The binder, an antibody Fv, covered a patch on the thiamine biosynthesis protein ThiS made up of a short helix, the loops on either side of it and a separate proline-rich loop. This surface mixed nonpolar side chains with acidic groups, an arginine and a serine. All complexes were modeled, and every binding outcome drawn from them is a prediction rather than a measurement.

Target sequence: MTITCNGEAVSTTACSLADLLTARLGEPAPPGVAVAVNGEVLPRSVWAAPLLLEGDVVEIVTAVQGG

Starting design: VH: EVQLVESGGGLVKPGGSLRLSCAASGYDIDEYVLHWVRQAPGKGLEWIGYIYRLRGLIHYNEKFKTRFTISVDKAKNSAYLQMNSLRAEDTAVYYCTRDNFELTSLDYWGQGTLVTVSS VL: DIQMTQSPSSLSASVGDRVTITCRASEDVFNYLAWYQQKPGKVPKLLIYDASNLQTGVPSRFSGTGSGTDYTLTISSLQPEDVATYFCQQNLFDDHTFGQGTKLEIK

Computed backbone of the complex, before any changes:
Amino acid sequence: MTITCNGEAVSTTACSLADLLTARLGEPAPPGVAVAVNGEVLPRSVWAAPLLLEGDVVEIVTAVQGG
Amino acid sequence: EVQLVESGGGLVKPGGSLRLSCAASGYDIDEYVLHWVRQAPGKGLEWIGYIYRLRGLIHYNEKFKTRFTISVDKAKNSAYLQMNSLRAEDTAVYYCTRDNFELTSLDYWGQGTLVTVSS
Amino acid sequence: DIQMTQSPSSLSASVGDRVTITCRASEDVFNYLAWYQQKPGKVPKLLIYDASNLQTGVPSRFSGTGSGTDYTLTISSLQPEDVATYFCQQNLFDDHTFGQGTKLEIK
């Protein structure tokens, strides 16, 4: 399927946020990460659910410390 | 103050059905994931499933997904567990509990409601 | 499906003892691990979230440690009111599995 992730089109086989995060960040629920789908921030407890659909807009926000 | 109150438990014969209710107060039930968990007498905790109504997500432990249905009535700020084809092993105290949005843990529990399935 | 195995299944200890309960996951749960206390006749109560963080109102004698597949709940100095069954739960995977429980008794 094709989704938008942080403003870029992404072709992925991931069905869940956990799968997407594993592919992009190396683990299914990295600390310091928040995820929104279609403008809604989703609680971590649902990240393993097969919630991703064709055309979803995903925003992944990571904590960044200066320095 | 956040509160969850279960009701609807009772005695039912094998093969019967029962609907449990969970009335939430002190928060909007749509905004948090709500779980059902059960505990057979003298036994451990068993996760049944959750609903996150704001996103339309419902997910079940595979053991229950053909017989149990979770729903929410937003107007009543309440969740329900519809249990069908009940068996003796379904005898348990049933809890509704709230998943902490940012902490992925069950921070508020109702008092539980007893379901007894017996001939 | 994730299996959560607690050890021991039961234990007795004296007031003042250091008590350790372990929880092993069949796969890495990445610290998405909670501990609950259930006193006799009461409902479960959250103690520890995210493996090591103490829930508000929980006494500081309780602590959680661990990572990967191996997690530990510690009571640094056992008190009489700590008689309970303790459960771990993983909250990373969509089956939200509980451990089978550890029954703690005094003496």

Residues were numbered sequentially along each chain, not by an antibody numbering scheme. The starting design served as the first lead.

## Step 1: light-chain position 94

Mutating D to L at position 94, in light-chain CDR3, gave a better predicted binder, which became the current lead. The aspartate had only grazed target S45, A48 and A49, whereas leucine packed against both alanines, whose methyl groups probably suited a nonpolar neighbor. Heavy-chain R55 also switched its salt bridge from target D56 to E40.

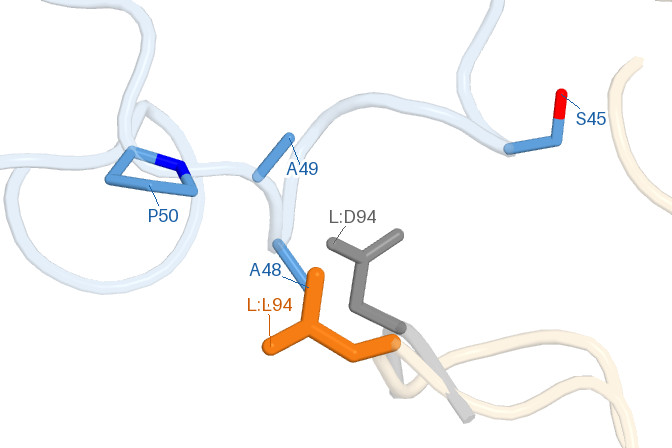
Light-chain D to L at position 94 is shown with target S45, A48, A49 and P50 (old side chain gray, new orange, target blue). Here and below, any dashes link polar atoms that lie close in one sampled model; the description keeps to bonds found in a majority of the models.

## Step 2: heavy-chain position 52

Predicted binding was weaker with Y to H at position 52, in heavy-chain CDR2. Tyrosine had hydrogen-bonded to target E40 and lain against P43 and V46. The variant could not be placed reliably, so a need for the larger ring was only an inference.

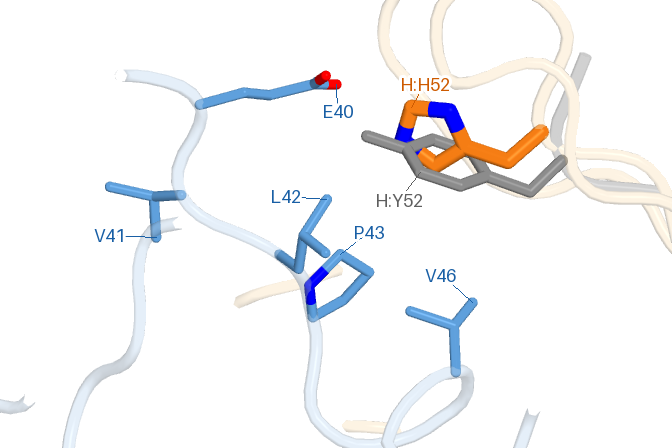
Heavy-chain Y to H at position 52 is shown with target E40 to P43 and V46.

## Step 3: heavy-chain 52 and light-chain 91

Heavy-chain Y to R at position 52, with light-chain N to L at position 91, made a poorer predicted binder. Again the binding geometry was uncertain. Light-chain N91 had made no consistent target contact, so losing the tyrosine was the likelier cause, although the mutations were not separated.

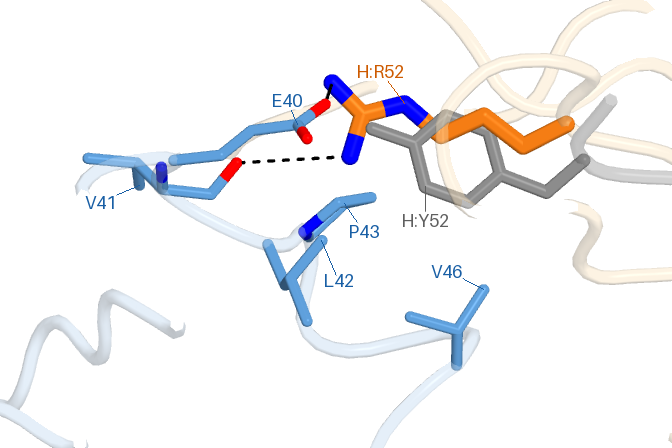
Heavy-chain Y to R at position 52 is shown with target E40 to P43 and V46.

## Step 4: heavy-chain position 54

L to K at position 54, in heavy-chain CDR2, strengthened predicted binding and was carried forward. Both side chains rested against target E40, so packing did not explain the gain. A positive charge beside that carboxylate plausibly did.

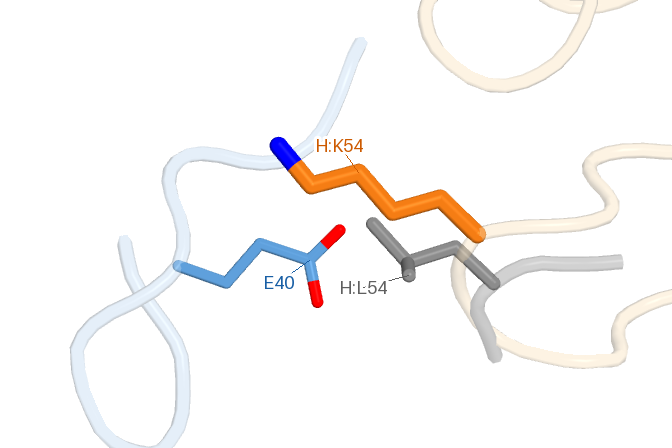
Heavy-chain L to K at position 54 is shown with target E40.

## Step 5: light-chain position 32

With Y to E at position 32, in light-chain CDR1, predicted binding was stronger, and this variant became the current lead. Tyrosine had packed against target A29 and R44, hydrogen-bonding to R44 and the A29 backbone. Glutamate kept the A29 packing and formed a salt bridge with R44, which apparently outweighed the lost contacts.

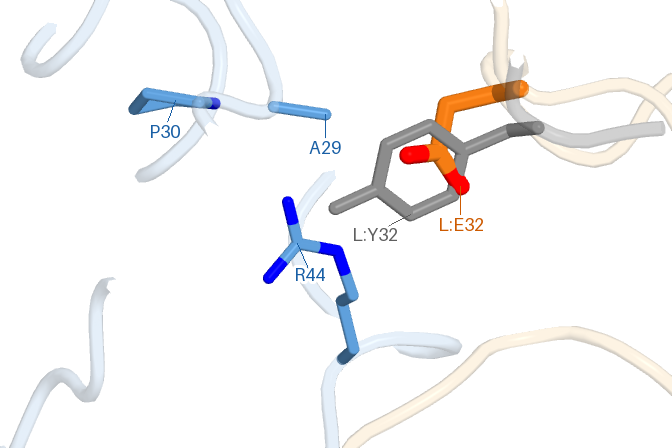
Light-chain Y to E at position 32 is shown with target A29, P30 and R44.

## Step 6: heavy-chain 55 and light-chain 32

Heavy-chain R to I at position 55 and light-chain E to N at position 32 together produced a better predicted binder, and both were retained. Arginine had lain across target V37, E40 and L42, pairing with E40; isoleucine kept only the hydrophobic contact with L42. Asparagine scarcely reached target A29 or R44, but R44 gained a salt bridge to light-chain D50 and a hydrogen bond to heavy-chain T104.

Heavy-chain L57 shifted from target L51 to A49, while heavy-chain Y52 lost its bond to E40 and heavy-chain V33 its contact with P43. The new partners for R44 may have offset the losses, but neither mutation could be credited alone.

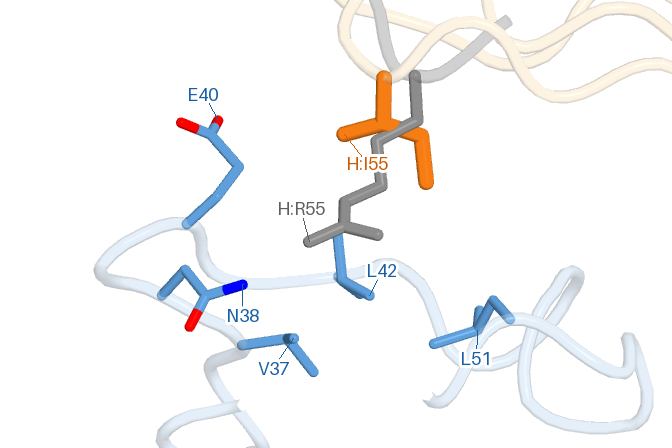
Heavy-chain R to I at position 55 is shown with target V37, N38, E40, L42 and L51.

## Step 7: light-chain position 93

F to Y at position 93, in light-chain CDR3, left predicted binding essentially unchanged and was not adopted. Either ring merely brushed target A48, so the added hydroxyl presumably had little to engage.

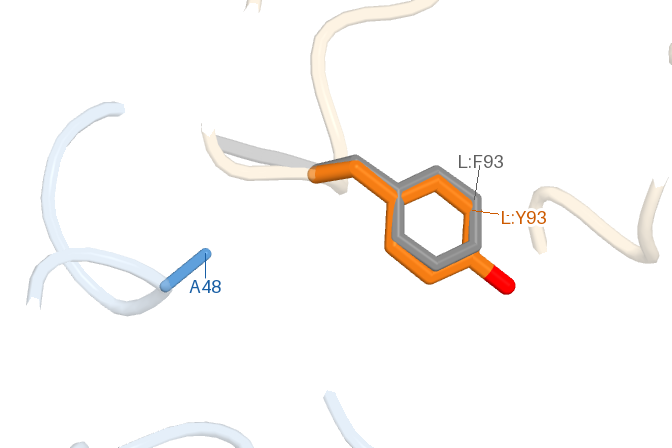
Light-chain F to Y at position 93 is shown with target A48.

## Step 8: heavy-chain position 57

A poorer predicted binder resulted from L to F at position 57, in heavy-chain CDR2. Leucine had contacted target V46 and A49, the ring only A49. Heavy-chain Y50 also left V46, and light-chain H96 lost its bond to the S45 backbone. Despite new contacts along target P43 to S45, the bulkier residue seemed to fit the helix less well.

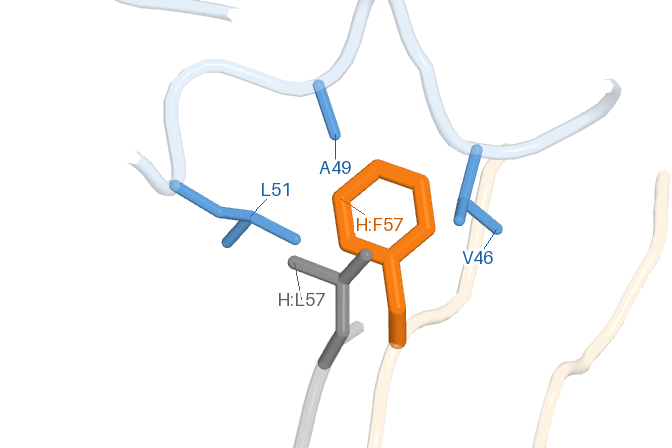
Heavy-chain L to F at position 57 is shown with target V46, A49 and L51.

## Step 9: heavy-chain position 104

Predicted binding stayed level after T to N at position 104, in heavy-chain CDR3, and the current lead stood. Threonine had packed against target R44 and S45 and hydrogen-bonded to R44. Asparagine still touched R44 but bonded to the S45 backbone instead, apparently an even trade.

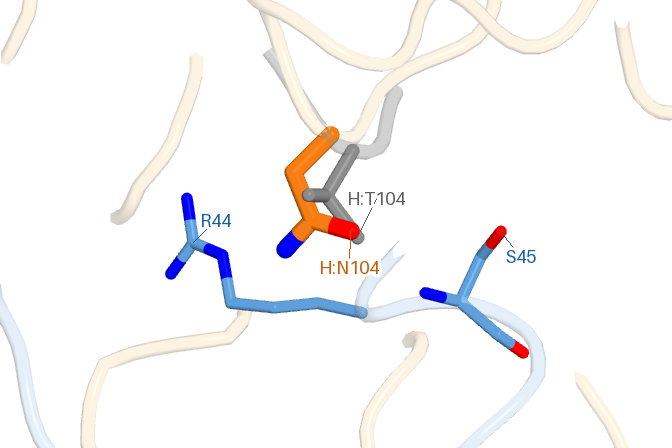
Heavy-chain T to N at position 104 is shown with target R44 and S45.

## Step 10: heavy-chain positions 99 and 104

Combining D to E at position 99 with T to N at position 104, both in heavy-chain CDR3, weakened predicted binding. Glutamate preserved the aspartate's hydrogen bond to target S45, and asparagine also bonded to S45 rather than R44. Although other contacts formed, heavy-chain Y50 lost V46, light-chain L92 lost P28, and light-chain H96 lost its S45 backbone bond. Because the asparagine alone had been neutral, the longer acid probably caused the disturbance.

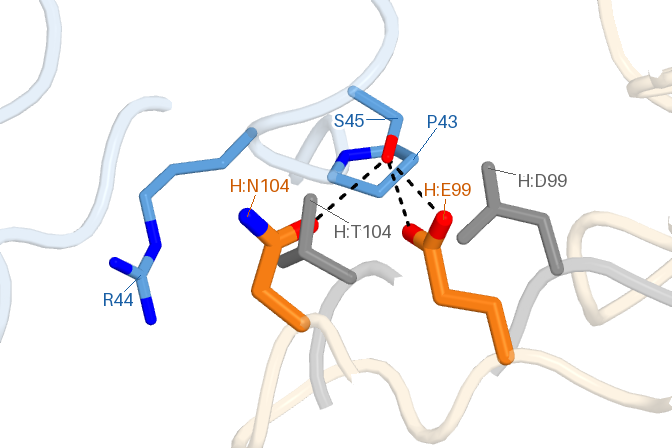
Heavy-chain D to E at position 99 and T to N at position 104 are shown with target P43, R44 and S45.

## Step 11: heavy-chain positions 34 and 104

Heavy-chain L to M at position 34, with T to N at position 104, gave a comparable predicted binder that was not kept. Neither residue at position 34, in CDR1, engaged the target consistently. Asparagine retained only the packing against target R44, and heavy-chain F101 lost V41, with no evident penalty.

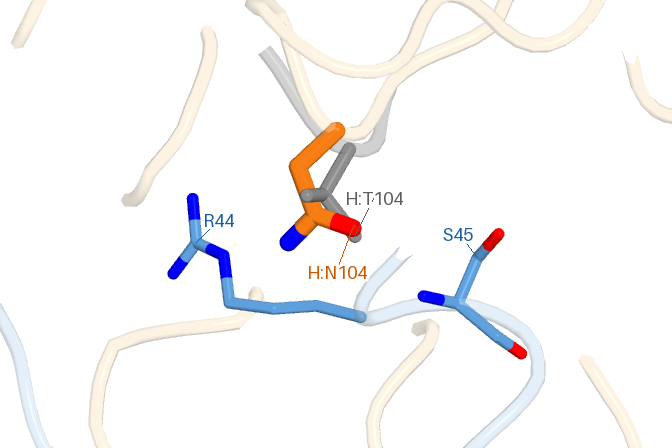
Heavy-chain T to N at position 104 is shown with target R44 and S45.

## Step 12: light-chain position 30

F to D at position 30, in light-chain CDR1, made predicted binding far weaker. The ring had covered target E27 and P28; aspartate gave up that packing and brought a negative charge close to E27. Repulsion and lost nonpolar contact probably both contributed. Heavy-chain T104 also lost its bond to R44, though heavy-chain V33 regained P43.

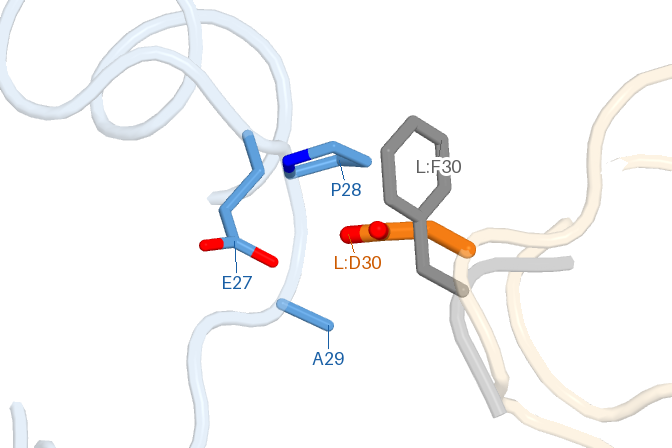
Light-chain F to D at position 30 is shown with target E27, P28 and A29.

## Step 13: light-chain position 96

The variant with H to N at position 96, in light-chain CDR3, was a poorer predicted binder. Histidine had both packed against target S45 and hydrogen-bonded to its backbone. Asparagine held neither contact, perhaps because it was too short.

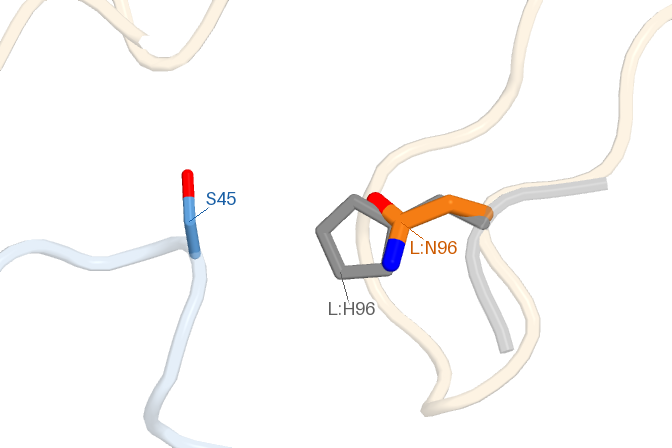
Light-chain H to N at position 96 is shown with target S45.

## Step 14: heavy-chain position 101

F to H at position 101, in heavy-chain CDR3, made no appreciable difference to predicted binding, and the current lead remained. Phenylalanine had spanned target V41, L42 and P43, while histidine touched only P43, suggesting that the other two contacts added little.

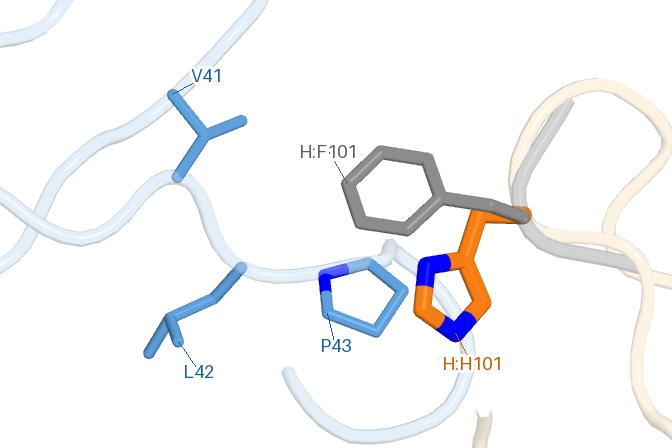
Heavy-chain F to H at position 101 is shown with target V41, L42 and P43.

## Step 15: heavy-chain positions 52 and 54

Heavy-chain Y to R at position 52, with K to Y at position 54, yielded a much poorer predicted binder. In the current lead, the tyrosine packed against target P43 and V46, and the lysine formed a salt bridge with E40. Removing both may have unseated CDR2, but no dependable arrangement emerged to confirm this.

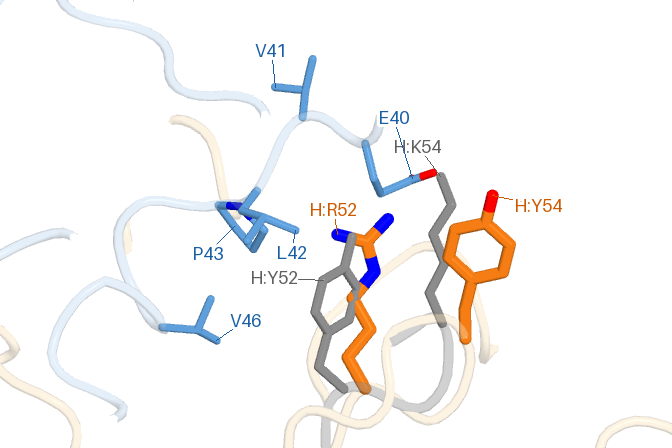
Heavy-chain Y to R at position 52 and K to Y at position 54 are overlaid on the earlier design's pose, with target E40 to P43 and V46.

## Step 16: light-chain positions 30 and 94

Predicted binding was much weaker with light-chain F to L at position 30 and L to Y at position 94. Leucine at 30 kept target P28 but lost E27, and tyrosine at 94 contacted A48 instead of A49. Heavy-chain T104 no longer bonded to R44. Either change in size could have spoiled the fit.

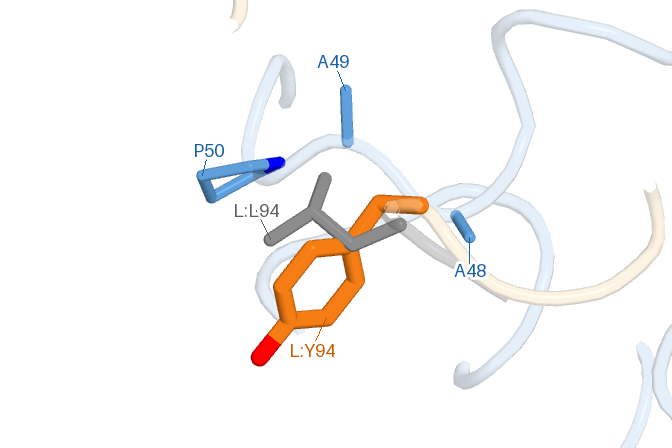
Light-chain L to Y at position 94 is shown with target A48, A49 and P50.

## Step 17: heavy-chain position 101

F to D at position 101 of the heavy chain left predicted binding about the same and was not carried forward. Like histidine, aspartate kept target P43 while giving up V41 and L42. The position thus appeared to tolerate even a small, charged residue.

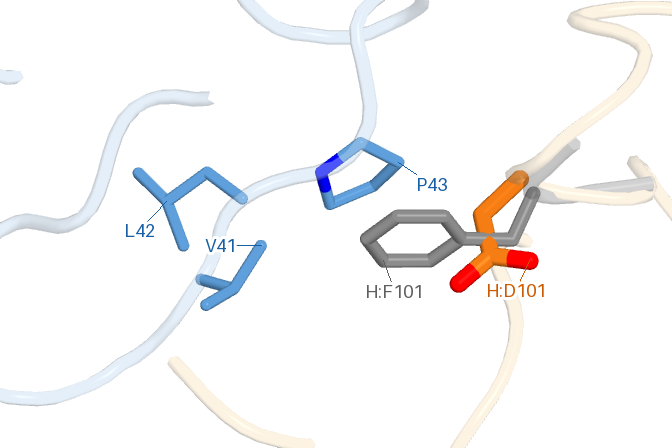
Heavy-chain F to D at position 101 is shown with target V41, L42 and P43.

## Step 18: heavy-chain 54 and light-chain 96

Heavy-chain K to Y at position 54, with light-chain H to Y at position 96, gave a far poorer predicted binder. The heavy-chain tyrosine still packed against target E40 but replaced the salt bridge with a hydrogen bond. The light-chain tyrosine kept the S45 backbone bond but lost the packing. Heavy-chain T104 lost its R44 bond, and new contacts from heavy-chain V33 and F101 evidently did not compensate. The two mutations' effects could not be separated.

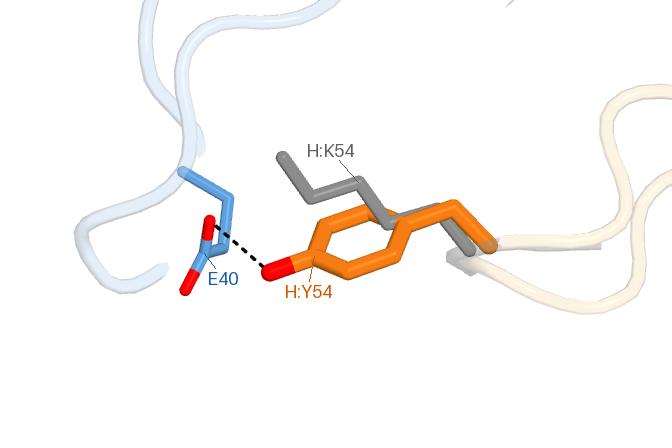
Heavy-chain K to Y at position 54 is shown with target E40.

## Final design and target preferences

The design from step 6 was the best overall, a far better predicted binder than the start, with a confidently modeled interface. It carried heavy-chain L to K at position 54 and R to I at position 55, and light-chain Y to N at position 32 and D to L at position 94.

Final design: VH: EVQLVESGGGLVKPGGSLRLSCAASGYDIDEYVLHWVRQAPGKGLEWIGYIYRKIGLIHYNEKFKTRFTISVDKAKNSAYLQMNSLRAEDTAVYYCTRDNFELTSLDYWGQGTLVTVSS VL: DIQMTQSPSSLSASVGDRVTITCRASEDVFNNLAWYQQKPGKVPKLLIYDASNLQTGVPSRFSGTGSGTDYTLTISSLQPEDVATYFCQQNLFLDHTFGQGTKLEIK

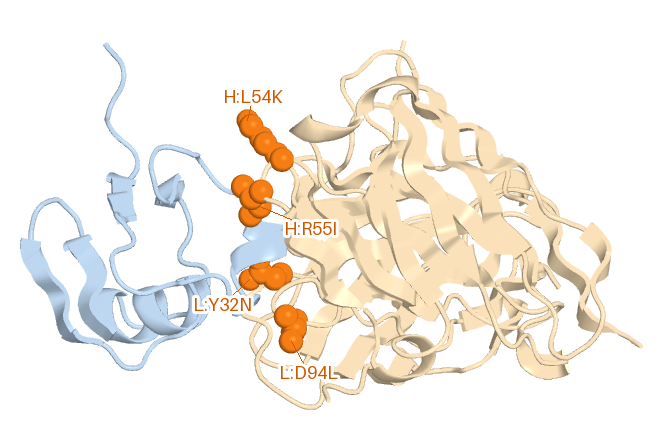
The final complex is shown with the target pale blue, the binder pale orange and side chains differing from the start as orange spheres.

The predictions favored nonpolar cover over the target helix and its neighboring loops: heavy-chain Y50, Y52 and L57 around V46, heavy-chain I55 on L42, light-chain L94 on A49, and aromatic light-chain F30 with L92 over P28. They also favored complementary charges, with heavy-chain K54 at target E40 and an acid, finally light-chain D50, at R44. Target S45 was best served by short heavy-chain D99 and the ring of light-chain H96, with a small polar residue at heavy-chain 104. Heavy-chain 101 and light-chain 93 tolerated the substitutions tried.

The predictions disfavored an acid beside target E27, replacing heavy-chain Y52 or light-chain H96, and enlarging heavy-chain 57 or 99. Tyrosines at heavy-chain 54 and light-chain 94 were also suspect, although they were only tried alongside other mutations.